Mutating a nanobody against antibiotic biosynthesis monooxygenase

Our target was antibiotic biosynthesis monooxygenase: MIARVWRGITHKDTADAYLTFLNNVALPGLAGKAGQRGGWVLRRYQGEHAEFVVLTLWESMDAIRAWVGGDPQQAVYTAEEAQYLLDQEGLVRHYETVGAVAPPAGQGT

The starting nanobody, numbered sequentially along its chain, was: EVQLVESGGGLVQPGGSLRLSCAASGRTSSLDSMAWFRQAPGQEREFVAGIIIEGGALLYADSVRGRFTNSRDNSKNTLYLQMNSLRAEDTAVYYCAAISRRSTLLDIVRGEFDYWGQGTLVTVSS

Co-folded model of the target and the binder:
Amino acid sequence: MIARVWRGITHKDTADAYLTFLNNVALPGLAGKAGQRGGWVLRRYQGEHAEFVVLTLWESMDAIRAWVGGDPQQAVYTAEEAQYLLDQEGLVRHYETVGAVAPPAGQGT
Amino acid sequence: EVQLVESGGGLVQPGGSLRLSCAASGRTSSLDSMAWFRQAPGQEREFVAGIIIEGGALLYADSVRGRFTNSRDNSKNTLYLQMNSLRAEDTAVYYCAAISRRSTLLDIVRGEFDYWGQGTLVTVSS
């Protein structure tokens, strides 16, 4: 399984608006894609900034290439998204999952 | 000290495809970003697609996302725009732009570029 990891930074005051963009515009495009295995949006505040990490899990690099339709390492942005990002990665990192710990049963809420 | 020459424009039917090229010459090793803009008659120039050369990050206007693909040759001197599923509203003069200063995504969208080509006309008409 492959973890696809993207990172970007907004101002703290626009972080909620960017999260709304991610949830309503960017992330819905992942739902139901072949080989997609879920993911998370992570946020950390540091001073005047909010750091976002989007981590998604995929069955294979082939599934990612099919979804991206181009070079999977290139980060792809929309013009709407540009208004929020103070800094962002140009490359998206991909990691082979080589170890895991299952979450405890019955804690899912 | 950078010169940009667009080519590949022409007449195409709705649903058709075109591939635009932007050949860069001069001091191209210092370029930070390149982009495509377009201007239809009586309209303001609008952002179409951009690339940050280091790392290869891509940026698209919402109106072209999924239909247009921005890419750069391994020679690093030519920017391409593959335009698929063309519509009448894609009719415009397409301009290539480039800059040597570090750019934010917002700078790219706003057209904060030092070098501009002369443009190539794309007409989408039945």

Every structure and outcome here reflects a computer model's prediction of the interface, and none was measured in a lab.

The first design carried I51V, A57P and L106F. The binder's Ala57 had rested against the target's Tyr77 and Gly90, while Ile51 and Leu106 had grazed target Gln74 and Ala82, respectively. Predicted binding was much weaker, so the starting design remained the running best. The mutant could not be placed reliably on the target. Proline restricts the backbone and may have distorted the contacting stretch of the binder's CDR2 loop.

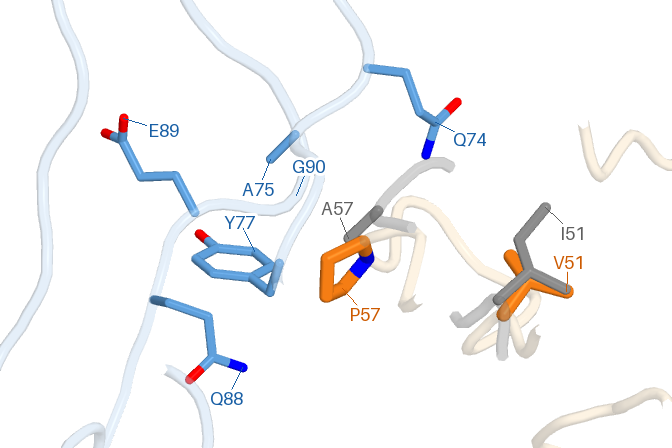
A57P and I51V near target Gln74, Tyr77 and Gly90, with old side chains in gray, new ones in orange and target residues in blue. Each close-up shows one of several predicted models, with close polar atoms joined by dashes; the description keeps to bonds found in a majority of the models.

Next came G55V, L58T and R102F. Binder Gly55 had brushed target Gln74, Gly90 and Leu91. Leu58 had packed against target Gln74 and Val76 and made backbone hydrogen bonds with Ala75 and Tyr77, while binder Arg102 had formed a salt bridge with target Asp87. This was expected to be a far weaker binder. No dependable complex emerged, although losing both the positive charge and some leucine packing would be a plausible cause.

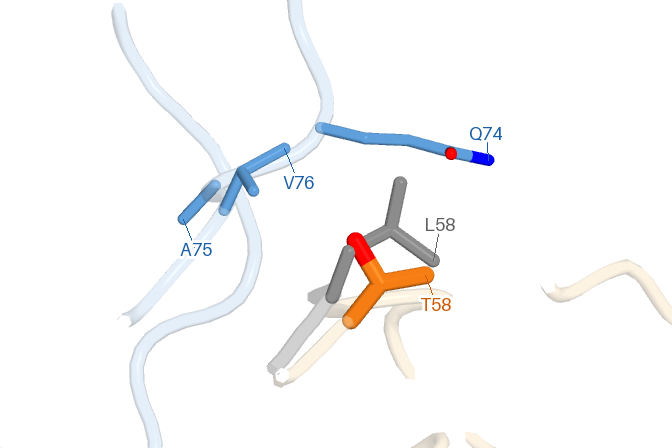
L58T beside target Gln74, Ala75 and Val76.

The third design combined A57S, I99D and L105F. On the binder, Ala57 had touched target Tyr77 and Gly90, Ile99 had no lasting contact, and Leu105 had nestled among target Tyr77, Ala82 and Gln88. Predicted binding weakened sharply, leaving no trustworthy contacts to inspect. A rigid phenyl ring might fit poorly where leucine sat, but either accompanying mutation could also have been responsible.

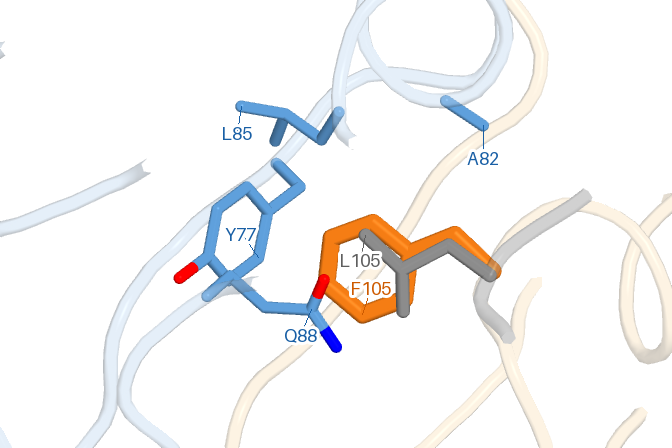
L105F among target Tyr77, Ala82, Leu85 and Gln88.

G56H, A57F and L59W all fell within CDR2. The backbone of binder Gly56 had hydrogen-bonded to target Gln74, Ala57 had met target Tyr77 and Gly90, and Leu59 had lain against target Tyr77 and Thr78. The result was expected to be a much weaker binder, and its position on the target was uncertain. So many added rings could have kept the two backbones from pairing.

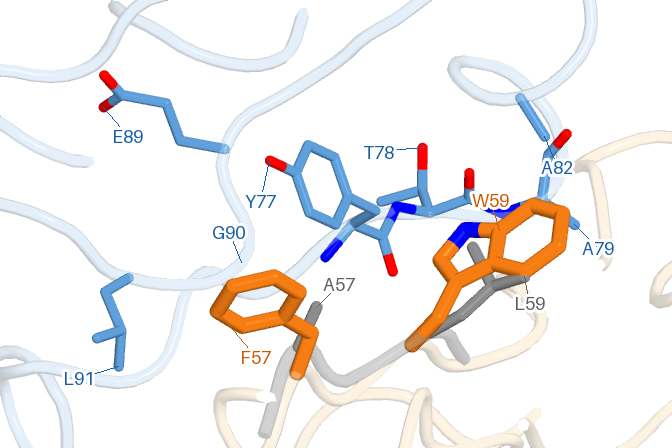
A57F and L59W, overlaid on the earlier design's pose, near target Tyr77, Thr78 and Gly90.

Then came I52K, I99A and S103T. Binder Ile52 had only skimmed target Gln88, and neither Ile99 nor Ser103 had touched the target consistently. Predicted binding was stronger, and this became the running best, with all three mutations carried forward. Lys52 still only skimmed Gln88 and the other two made no steady contact, so their contacts did not explain the gain. Elsewhere in this model, binder Arg102 lay lightly against target Leu86 without its salt bridge, and binder Leu106 rested on target Gln83.

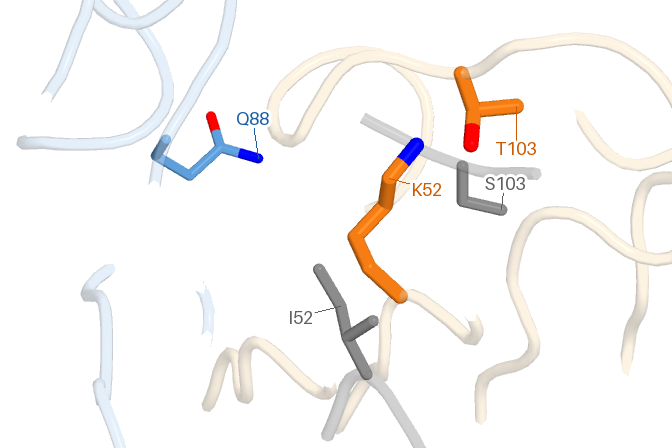
I52K and S103T, shown with target Gln88.

On that background, the sixth design added G55W, G56S and L59Y. Binder Gly55 had grazed target Gly90 and Leu91, Gly56 had bonded through its backbone to target Gln74, and Leu59 had leaned on target Tyr77 and Thr78. Binding was predicted to be far weaker, with no convincing arrangement of the partners. Glycine permits turns that other residues resist, so replacing both glycines may have strained the loop.

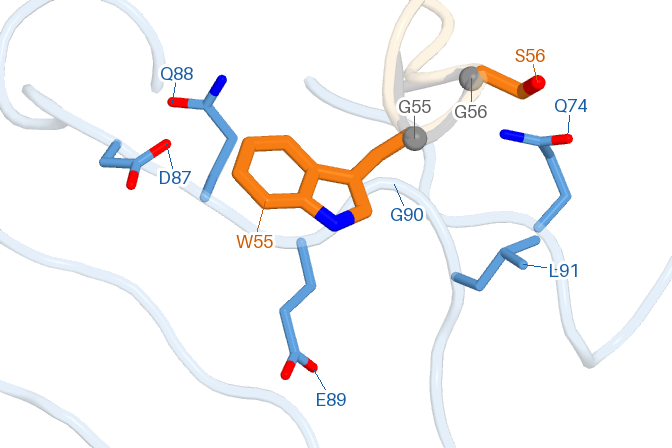
G55W and G56S, placed on the earlier design's pose, near target Gln74, Gly90 and Leu91.

G55P, A57V and L105Y followed. In the running best, Gly55 lay at the edge of target Gly90 and Leu91, Ala57 sat against target Tyr77, and Leu105 met target Tyr77, Ala82 and Gln88. This design was expected to be a much weaker binder. Its contacts could not be assigned, but since binder positions 57 and 105 shared the same target tyrosine, enlarging both might have crowded it.

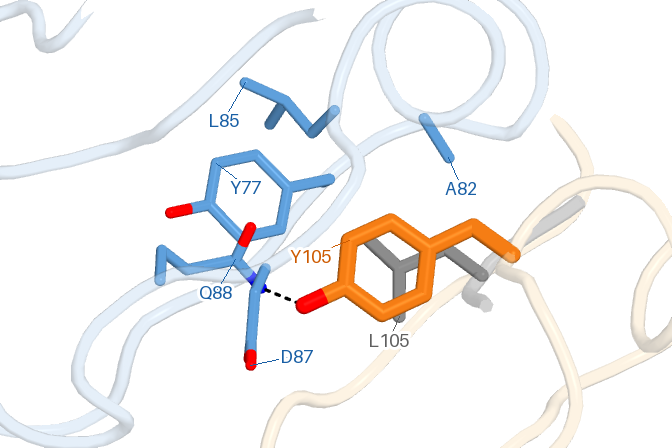
L105Y with target Tyr77, Ala82 and Gln88.

The eighth design brought together K52G, G56Q and L105F. Binder Lys52 had brushed target Gln88, Gly56 had hydrogen-bonded to target Gln74, and Leu105 had occupied the target's patch of Tyr77, Ala82 and Gln88. Predicted binding came out far weaker, without a reliable bound structure. Moving glycines around may have reshaped CDR2, and an aromatic ring at 105 was again a suspect.

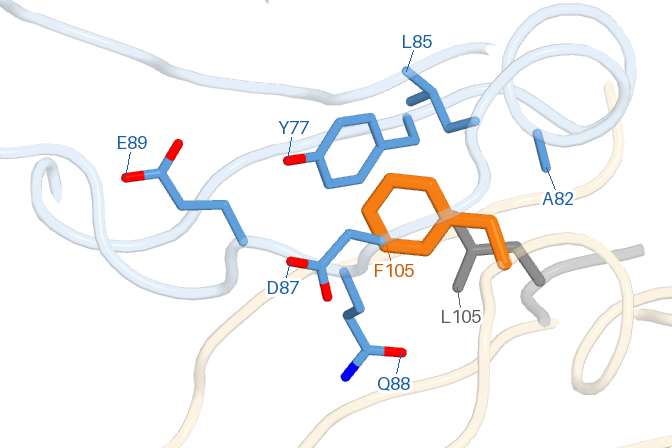
L105F near target Tyr77, Ala82, Leu85 and Gln88.

A57Y, R102Y and L106F each introduced an aromatic side chain. Binder Ala57 had packed against target Tyr77, Arg102 had just reached target Leu86, and Leu106 had rested on target Gln83. A much weaker binder was predicted, and the model found no clear placement for it. Tyrosine may simply have needed more room than the alanine site offered, though its effect was not isolated.

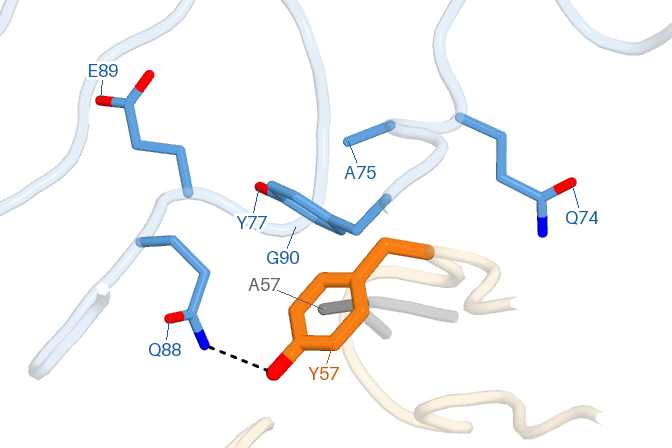
A57Y beside target Gln74, Tyr77 and Gly90.

The tenth design carried L58Y, R102Y and L105V. Binder Leu58 had lain against target Gln74 while pairing its backbone with Ala75 and Tyr77. Binder Arg102 had grazed target Leu86, and Leu105 had contacted target Tyr77, Ala82 and Gln88. Predicted binding was much weaker. With no credible complex to examine, we could only guess that the shorter valine failed to fill leucine's place, or that the tyrosines fitted badly.

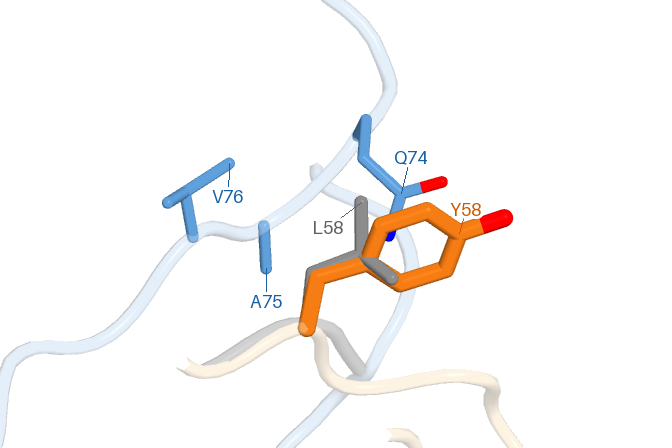
L58Y, superimposed on the earlier design's pose, with target Gln74, Ala75 and Val76.

G56K, L59K and R102K put lysine at three binder positions. Gly56 had supplied a backbone hydrogen bond to target Gln74, Leu59 had covered target Tyr77 and Thr78, and Arg102 had lightly touched target Leu86. The design was expected to be a far weaker binder, and no firm binding geometry appeared. Although the target had glutamates nearby, any attraction to them apparently could not make up for the residues replaced.

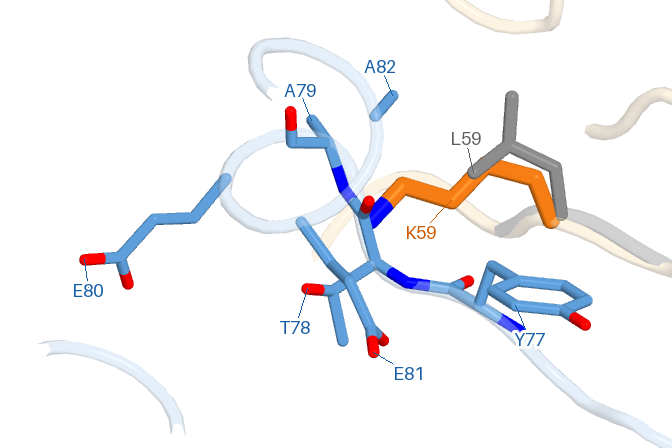
L59K, overlaid on the earlier design's pose, near target Tyr77, Thr78, Glu80 and Glu81.

Next were A57L, L58I and L106I. Binder Ala57 had touched target Tyr77, Leu58 had packed against target Gln74 and bonded to the backbone of Ala75 and Tyr77, and binder Leu106 had met target Gln83. Predicted binding was again much weaker, with the new contacts unresolved. All three positions stayed hydrophobic, which suggested a problem of shape, perhaps the bulk at 57 or isoleucine's branching close to the backbone.

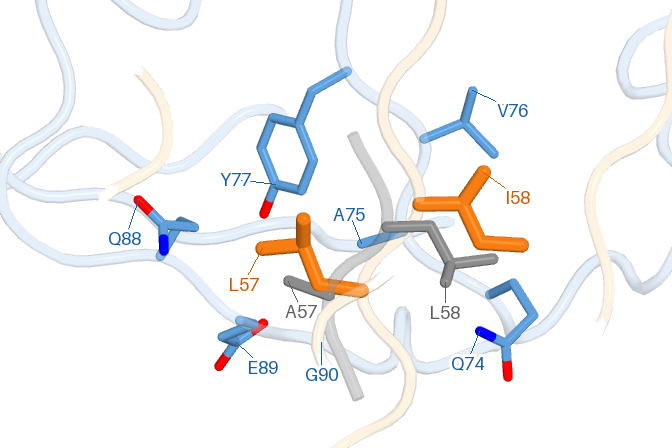
L58I and A57L alongside target Gln74, Ala75, Val76 and Tyr77.

The thirteenth design combined E54R, L106D and F113L. Binder Leu106 had leaned on target Gln83, while Glu54 and Phe113 had no persistent contact with the target. It was expected to be a stronger binder and became the running best, keeping all three mutations. Asp106 still lay against Gln83, and binder Arg102 once more formed a salt bridge with target Asp87. A polar side chain may have suited the glutamine, or the charge reversal at 54 may have suited this acidic region of the target, but no single mutation could be credited.

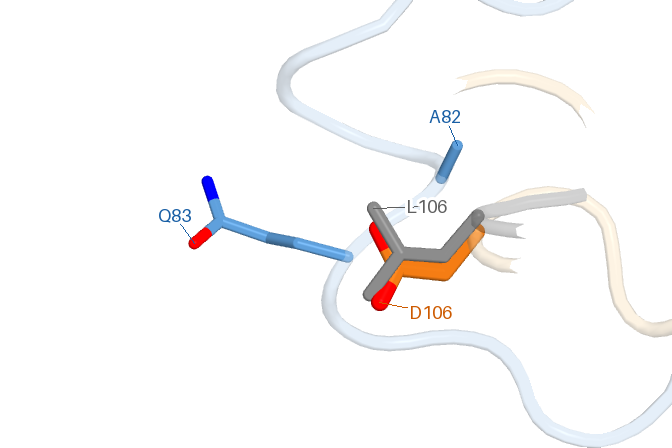
L106D beside target Ala82 and Gln83.

From there came G56Y, L58K and L105W. Binder Gly56 and Leu58 had both engaged target Gln74, with Leu58 also pairing with the backbone of target Ala75 and Tyr77. Binder Leu105 had sat among target Tyr77, Ala82 and Gln88. Predicted binding was far weaker, and the nanobody had no well-defined position. Tryptophan was plausibly too large for the leucine site, and the loss of Gly56 may have added strain.

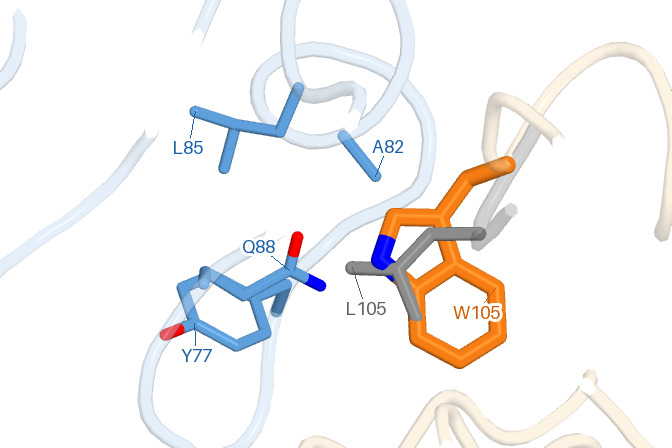
L105W among target Tyr77, Ala82, Leu85 and Gln88.

Another design carried G56K, L105E and D106I. Binder Gly56 had hydrogen-bonded to target Gln74, Leu105 had pressed against target Tyr77, Ala82 and Gln88, and Asp106 had touched target Gln83. This too was expected to be a much weaker binder. The modelled complex was too uncertain to interpret, but burying a charged glutamate against a largely nonpolar patch would probably be costly.

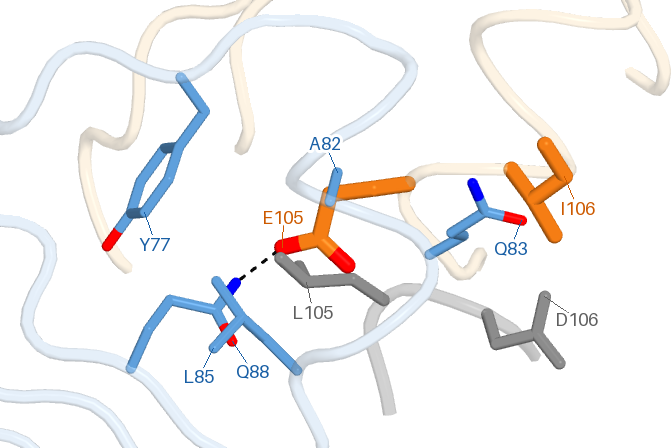
L105E and D106I with target Tyr77, Ala82, Gln83 and Gln88.

The sixteenth design made the mutations L59D, R102M and V109I. Binder Leu59 had rested on target Tyr77 and Thr78, Arg102 had paired with target Asp87, and Val109 had sat against target Ala79. Binding was predicted to be far weaker, with no secure fit. Methionine could not keep the salt bridge, and aspartate offered little nonpolar surface, so either loss might have contributed.

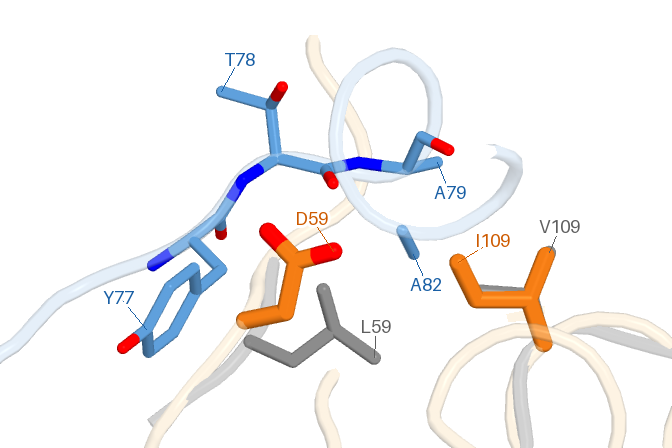
L59D and V109I, laid over the earlier design's pose, near target Tyr77, Thr78 and Ala79.

G55S, L58F and D106N came next. Binder Gly55 had skimmed target Gly90 and Leu91, and Asp106 had met target Gln83. Binder Leu58 had lain on target Gln74, its backbone bonded to Ala75 and Tyr77. Predicted binding was essentially unchanged, and the mutations were not carried forward. Each new residue kept its predecessor's contacts, while binder Asp62 came near the similarly charged target Glu80. Position 58 could apparently accept phenylalanine, perhaps because its backbone pairing survived.

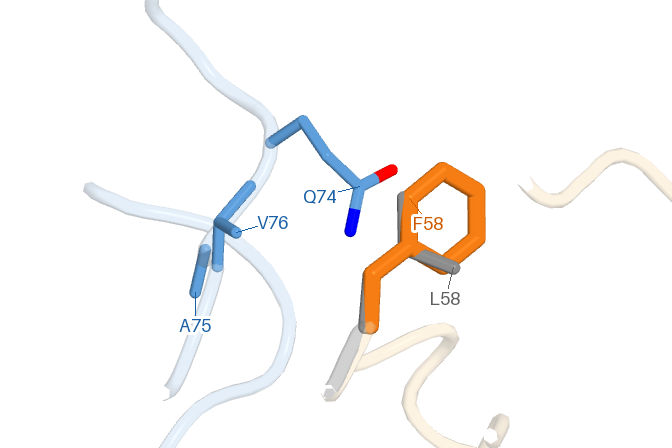
L58F next to target Gln74, Ala75 and Val76.

The eighteenth design combined G56D, R102N and L105F. Binder Gly56 had bonded to target Gln74, Arg102 had bridged to target Asp87, and Leu105 had fitted against target Tyr77, Ala82 and Gln88. The prediction was for a much weaker binder, with no reliable view of its interface. A stiffer turn, a missing charge pair and a bulkier side chain at 105 were all possible causes.

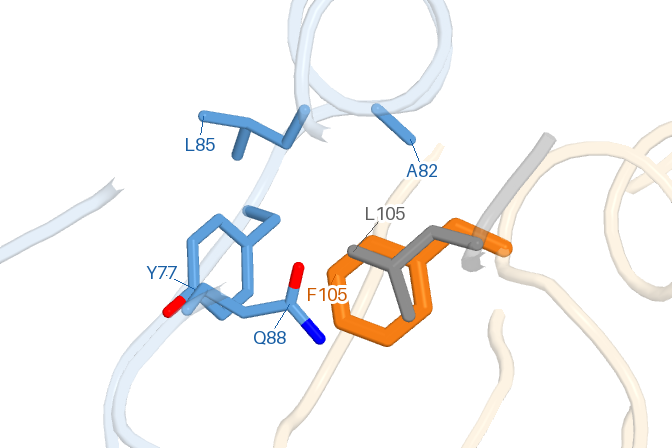
L105F shown with target Tyr77, Ala82, Leu85 and Gln88.

Then came A57S, R102E and D106L. Binder Ala57 had touched target Tyr77, Arg102 had held the salt bridge to target Asp87, and Asp106 had rested on target Gln83. Predicted binding was much weaker, but this time the contacts could be read. Ser57 and Leu106 kept their positions' partners, whereas Glu102 had no steady contact, and binder Arg65 no longer packed against target Thr78. Trading attraction to Asp87 for repulsion was a likely contributor, although the other mutations may also have mattered.

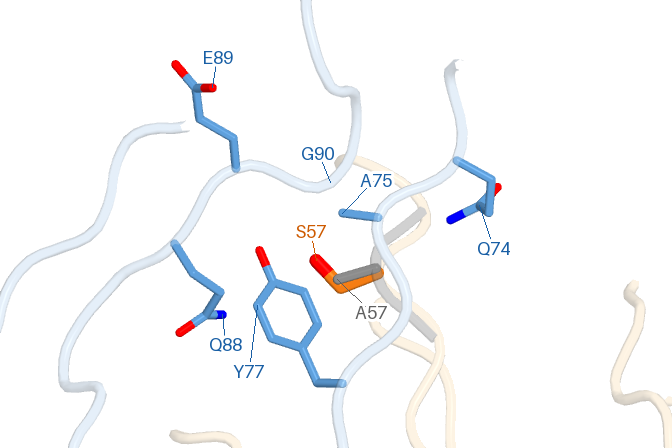
A57S near target Gln74, Tyr77 and Gly90.

The best design overall was the thirteenth, carrying I52K, E54R, I99A, S103T, L106D and F113L. It was expected to be a far stronger binder than the start, and its interface was predicted with moderate confidence.

Its sequence was: EVQLVESGGGLVQPGGSLRLSCAASGRTSSLDSMAWFRQAPGQEREFVAGIKIRGGALLYADSVRGRFTNSRDNSKNTLYLQMNSLRAEDTAVYYCAAASRRTTLDDIVRGELDYWGQGTLVTVSS

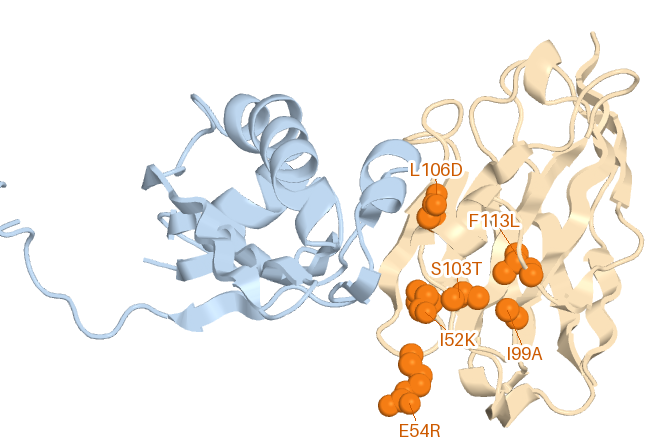
The whole final complex, with the target in pale blue, the binder in pale orange and side chains that differ from the start as orange spheres.

So what did this target want from a binder? The predictions favored a backbone laid alongside the target's stretch from Gln74 to Tyr77, hydrogen-bonded through binder Gly56, Leu58 and the framework residue Tyr60. Around target Tyr77, they favored a small alanine at binder position 57 and leucines at 59 and 105. Binder Tyr60, Arg65 and Val109 added packing against target Val76, Thr78 and Ala79, respectively, and Arg102 offered a positive charge to target Asp87.

There was some freedom in the binder. Position 106 accepted aspartate or asparagine beside target Gln83, and serine at 55 and phenylalanine at 58 were tolerated in one design. Both predicted gains came from sets of mutations lying mostly outside the main contacts.

The predictions argued against replacing binder Gly56, enlarging Ala57, putting aromatic or charged side chains at 59 or 105, or giving up Arg102. Because the mutations always came in threes, those cautions rested on recurring patterns, with no position tested alone. Overall, the predictions favored preserving the backbone pairing and the close fit around target Tyr77 while varying the residues around them.